Side-chain substitutions at an antibody interface with CheY

The antibody Fv covered a surface of the chemotaxis protein CheY where two helices flank a strand and its adjoining loops, forming a nonpolar patch bordered by glutamates. All structures and effects on binding were inferred from computational predictions, not measured.

CheY sequence: MYRLMIVDDSMIIRNRISRTTEEQFSVVCMAKNGKEAIDLCKKYQPDIVTIDLTMPEMDGIETIPKLLEVHPSVQILVVSALNDEATGLEALELGASGFLTKPFTENGLLKALNEIVEFIEEED

Starting Fv: VH: QVQLVQSGAEVKKPGASVKVSCKAFGYGFTFRVIHWVRQAPGQGLEWVGWIFPNVGWTNYAQKFQGRVTMTRDTSISTAYMELSRLRSDDTAVYYCARRNTPNFRLDIWGQGTMVTVSS VL: DIQMTQSPSSVSASVGDRVTIACRASESVNKRLNWYQQRPGKAPQLLIYAASNLQSGVPSRFSGSGSGTDFTLTINSLQPEDFATYYCQQNSIKSSTFGGGTKLEIK

Numbering runs sequentially along each chain, not by an antibody scheme. Residues without a chain label belong to CheY.

The first mutant combined heavy-chain N54L/W57P with light-chain I93Y. The asparagine had hydrogen-bonded to the F99 backbone, the tryptophan had covered E85, G88, L89 and F99, and the isoleucine had rested against L92 and E93. The predicted effect on binding was strongly unfavorable. No reliable pose emerged, although losing the broad tryptophan ring was a plausible contributor.

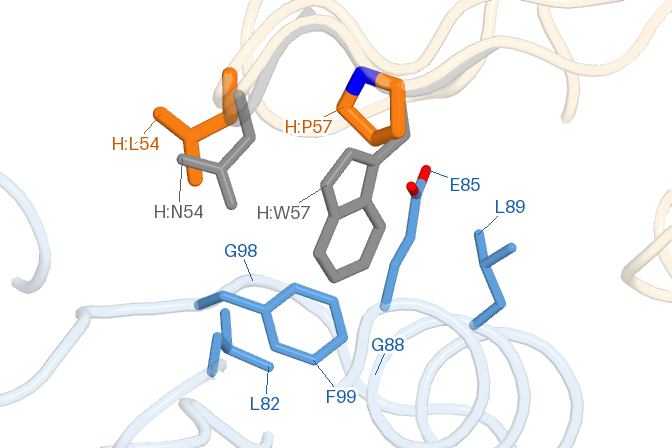
Heavy-chain N54L/W57P laid onto the earlier pose near E85, L89 and F99, with old side chains gray, new ones orange and CheY residues blue. Throughout, dashed lines are the polar contacts of just the one model drawn; only those that persist from model to model count as bonds in the text.

Heavy-chain W57R/R99F with light-chain S92Y replaced the same tryptophan, an arginine that grazed L92 and a serine that grazed E93. All told, this mutant was predicted to bind much more weakly. It could not be placed confidently. Arginine may have suited the leucine and phenylalanine surface poorly, but its effect was not isolated.

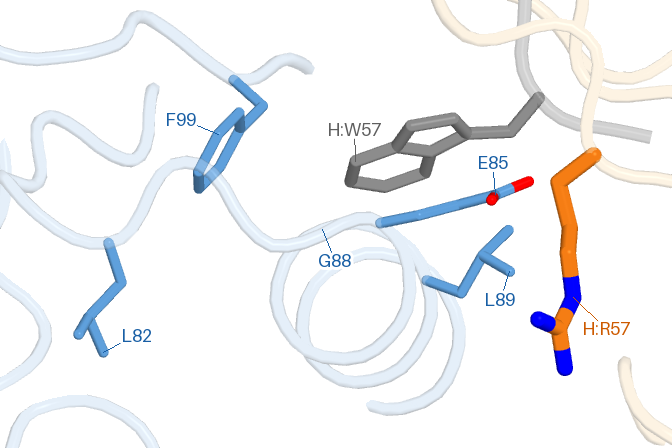
Heavy-chain W57R beside E85, G88, L89 and F99.

Light-chain I93N changed only the isoleucine that contacted L92 and E93 and bonded to E93 through its backbone. With asparagine introduced, binding was expected to weaken. The pose was uncertain, but a small polar side chain would probably cover L92 less well.

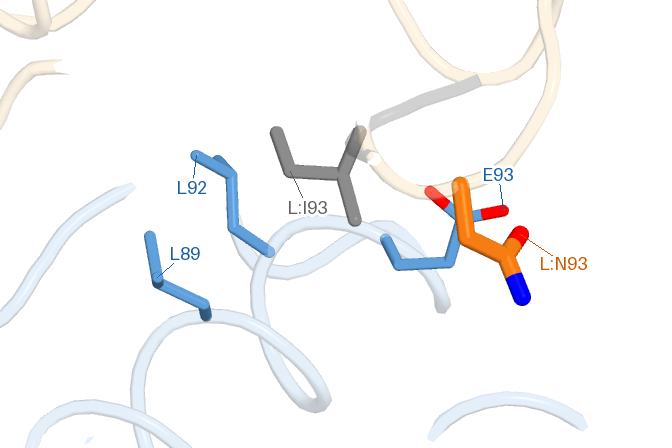
Light-chain I93N laid onto the earlier pose near L89, L92 and E93.

Heavy-chain G26S/Y27W with light-chain S92I altered a glycine skirting E122, a tyrosine lying against it and the serine near E93. For predicted binding, the combination was detrimental. The new serine made no stable contact, tryptophan lay against E118, and isoleucine only brushed E93. Light-chain R32 gained a hydrogen bond to the E93 backbone while light-chain I93 lost its bond to E93, so either chain could have been responsible.

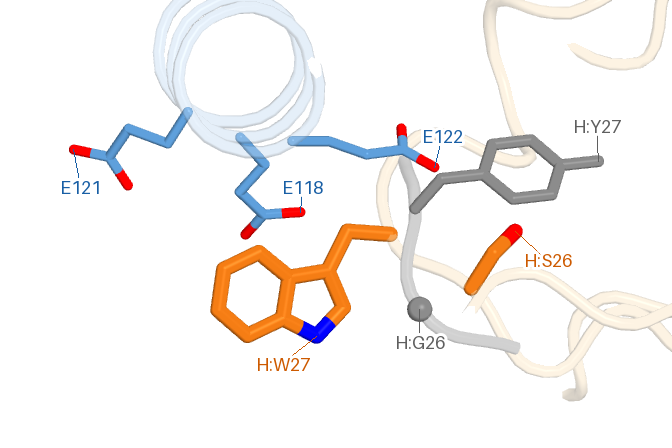
Heavy-chain G26S/Y27W near E118, E121 and E122.

Heavy-chain R32L removed an arginine that lay against F119 and formed a salt bridge with E123. On evaluation, the prediction was strongly unfavorable. No dependable pose resulted, though leucine could not have preserved the salt bridge.

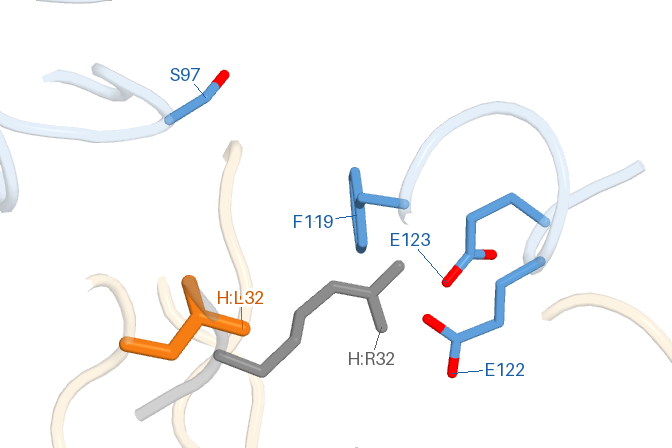
Heavy-chain R32L near S97, F119, E122 and E123.

Heavy-chain R32K offered a different cation at the same contact with F119 and E123. Overall, its modelled binding was much weaker. The placement was unresolved, but positive charge alone appeared insufficient, perhaps because lysine lacks arginine's reach and flat guanidinium group.

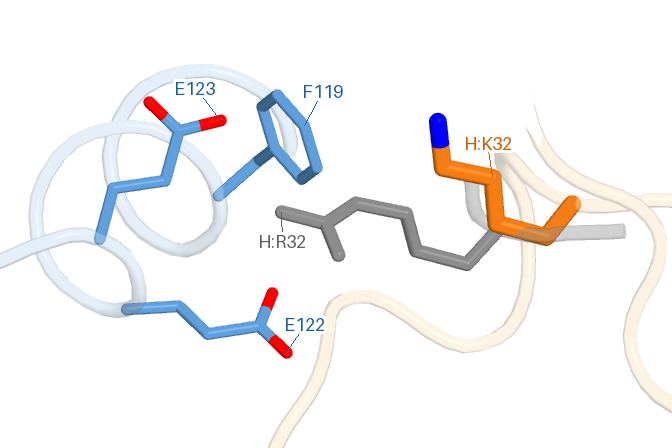
Heavy-chain R32K beside F119, E122 and E123.

Light-chain S92M enlarged the serine at the margin of E93. With methionine in place, binding was predicted to decline. No trustworthy pose was obtained, and the serine's marginal contact did not explain the loss.

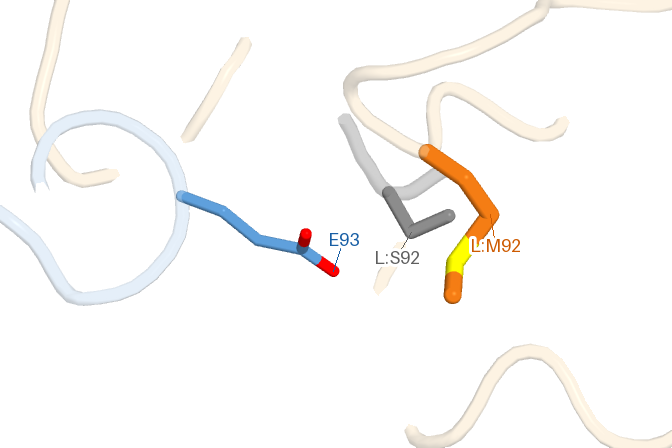
Light-chain S92M beside E93.

Heavy-chain R32M put a flexible, uncharged side chain where arginine had met F119 and E123. As far as computed binding went, it was detrimental, though less so than leucine or lysine. Its pose was also uncertain. Together, these replacements suggested that the site depended on arginine's combination of shape and charge.

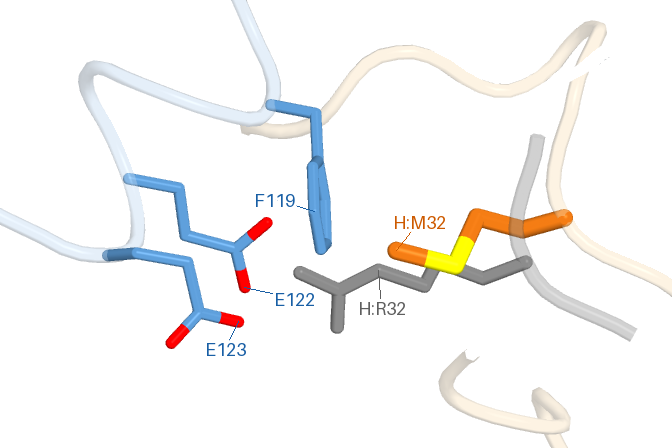
Heavy-chain R32M near F119, E122 and E123.

Heavy-chain P102R, still on the starting design, replaced a CDR-H3 proline that had no persistent contact with CheY. The predicted effect was strongly favorable, and the mutant became the best design so far. Arginine reached L68 and hydrogen-bonded to the P72 backbone, while heavy-chain T30 added a bond from its backbone to E115. A long hydrogen-bond donor apparently brought an unused target loop within reach.

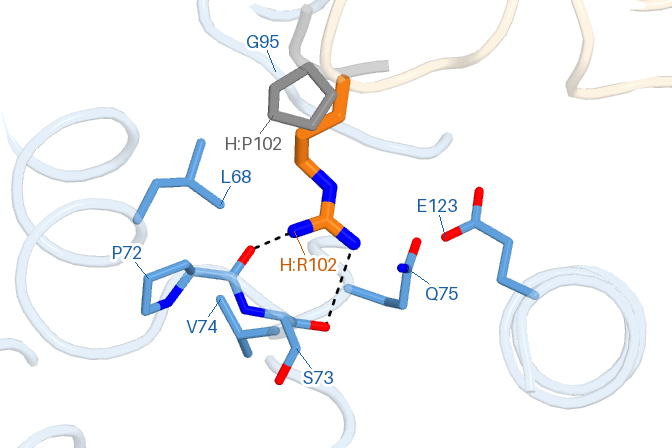
Heavy-chain P102R among L68, P72, S73 and V74.

On that background, heavy-chain F31K replaced a ring nestled among L77, G98, A112, E115, I116 and F119. In sum, the mutant was expected to bind far more weakly. It had no reliable placement, but burying a charge in this largely nonpolar pocket was probably costly.

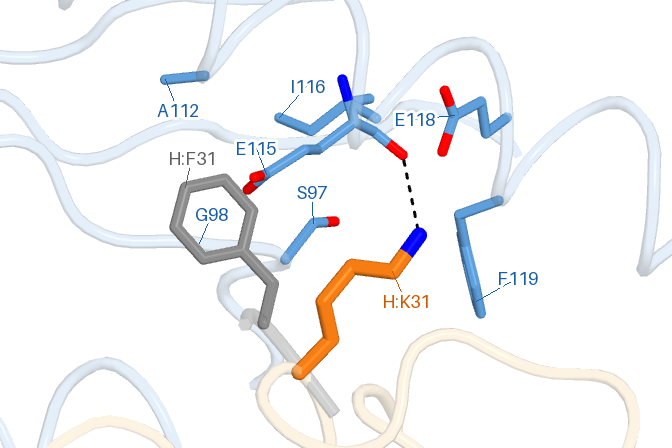
Heavy-chain F31K among G98, A112, E115, I116 and F119.

Light-chain I93L exchanged the isoleucine, now touching L89, L92 and E93, for its isomer. With leucine introduced, modelled binding improved, and the substitution was carried forward. Leucine no longer packed against L89 but kept the other contacts and the backbone bond to E93, while light-chain R32 gained packing against E93. The different branching may have allowed a better local fit.

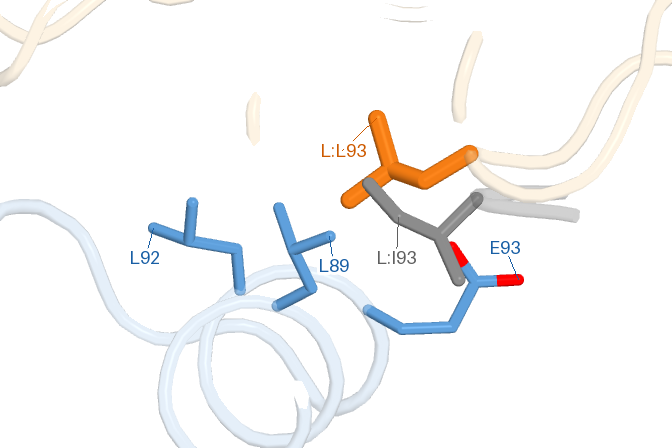
Light-chain I93L beside L89, L92 and E93.

Heavy-chain F31Q/N54I/R99L replaced the pocket phenylalanine, an asparagine by then only brushing F99, and an arginine bonded to the L92 backbone. In terms of predicted binding, the set was beneficial, and all three entered the best design so far. Glutamine retained contact with G98, E115, I116 and F119, hydrogen-bonded to the F99 backbone, and bonded to E115 through its own backbone. Isoleucine grazed F99, leucine made no lasting contact, and heavy-chain V55 settled against F99. Satisfying the strand's backbone may have offset the lost ring, although no single substitution could be credited.

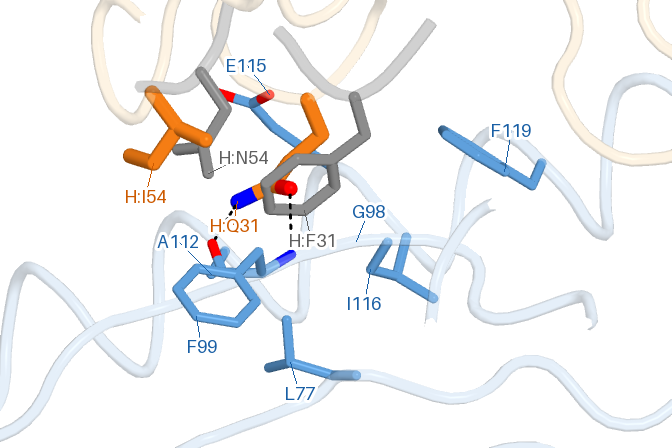
Heavy-chain F31Q/N54I near G98, F99, E115 and F119.

Heavy-chain R102P restored proline where arginine now bonded to the P72 and V74 backbones. The computed verdict was unfavorable, so arginine stayed. Proline touched G95, and heavy-chain T30 and Q31 lost their backbone bonds to E115. New contacts, including a bond from heavy-chain T101 to the A96 backbone, apparently did not compensate.

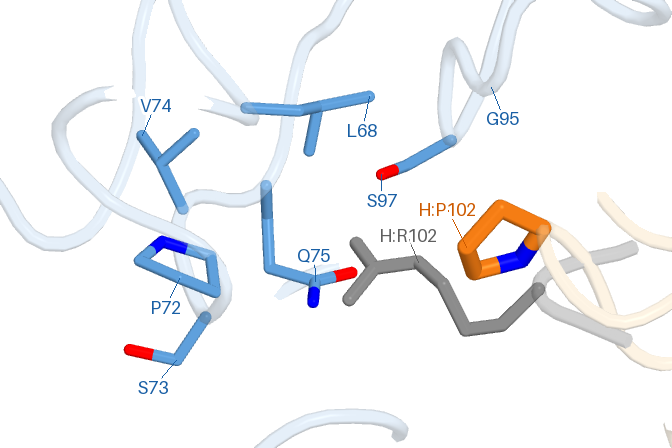
Heavy-chain R102P near P72, V74 and G95.

Heavy-chain N100D placed an acid where asparagine had lightly touched E123. All told, predicted binding was about the same, and the substitution was not kept. Aspartate lay against F119, and heavy-chain R102 left P72 and V74 to contact F119 and bond to its backbone. One anchorage seemed to have replaced another.

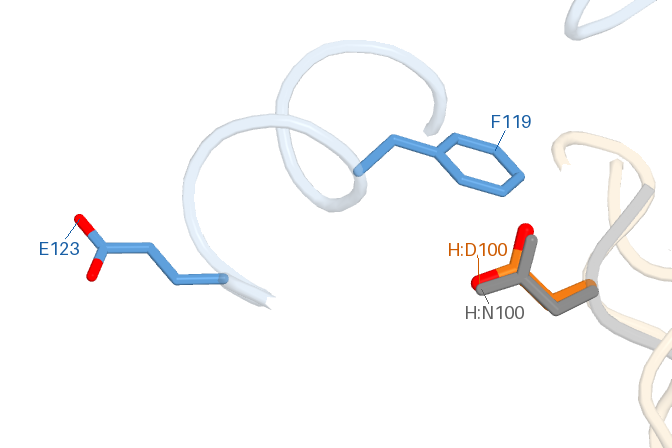
Heavy-chain N100D beside F119 and E123.

Heavy-chain T30R/Q31W/R32Q changed the threonine bonded to E115, the pocket glutamine, and the arginine now paired with E122 beside F119. With these introduced, binding was predicted to weaken greatly, and none was retained. The new arginine formed a salt bridge with E115 but approached the like-charged K111. Tryptophan occupied the pocket without bonding to the F99 backbone, and the new glutamine only skimmed F119. Repulsion and the loss of the E122 salt bridge may both have contributed.

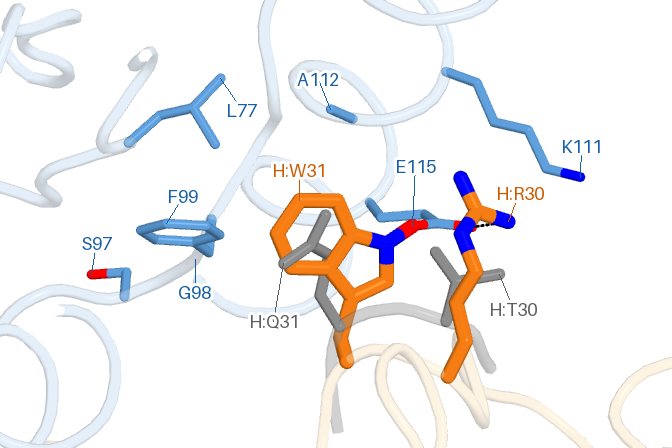
Heavy-chain T30R/Q31W near L77, F99, K111 and E115.

Heavy-chain F52L/V55A/R102P replaced a phenylalanine against L92 and F99, a valine against F99, and the arginine bonded to P72 and V74. For modelled binding, the combination was severely detrimental and was set aside. Leucine scarcely reached L92, alanine lost stable contact, and proline again met G95. The penalty exceeded that of the proline alone, suggesting an added cost from uncovering L92 and F99.

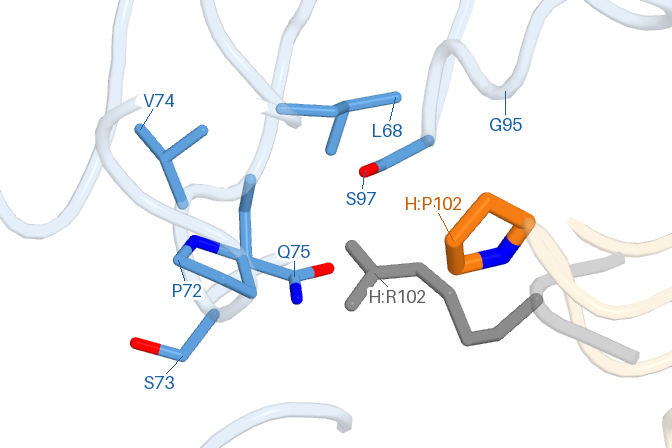
Heavy-chain R102P near L68, P72, V74 and G95.

The best design overall carried heavy-chain F31Q/N54I/R99L/P102R and light-chain I93L. Its interface was confidently modelled, and its predicted binding was far better than that of the start.

Final Fv: VH: QVQLVQSGAEVKKPGASVKVSCKAFGYGFTQRVIHWVRQAPGQGLEWVGWIFPIVGWTNYAQKFQGRVTMTRDTSISTAYMELSRLRSDDTAVYYCARLNTRNFRLDIWGQGTMVTVSS VL: DIQMTQSPSSVSASVGDRVTIACRASESVNKRLNWYQQRPGKAPQLLIYAASNLQSGVPSRFSGSGSGTDFTLTINSLQPEDFATYYCQQNSLKSSTFGGGTKLEIK

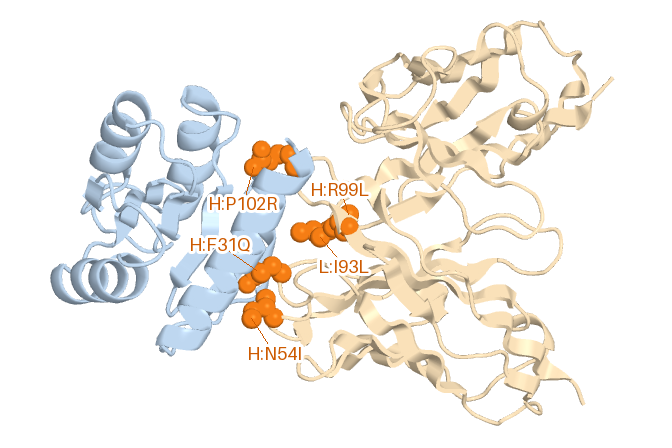
The final complex, with CheY pale blue, the Fv pale orange and side chains differing from the start shown as orange spheres.

Taken together, the predictions favored aromatic and aliphatic cover over L89, L92 and F99, supplied by heavy-chain W50, F52, V55 and W57 and light-chain L93. At the acidic border they favored arginine, with heavy-chain R32 and R98 facing E122 and light-chain R32 facing E93. The clearest single gain came from arginine at heavy-chain position 102, long enough to reach exposed target backbone. Heavy-chain T30 hydrogen-bonded to E115, and the adjacent pocket accepted phenylalanine or, alongside other substitutions, glutamine at heavy-chain position 31. The predictions disfavored lysine in that pocket, every tested replacement of heavy-chain R32, asparagine at light-chain position 93 and added bulk at light-chain position 92. Less directly, the combined mutants argued against removing heavy-chain W57, shrinking the side chains over L92 and F99, or placing positive charge beside K111.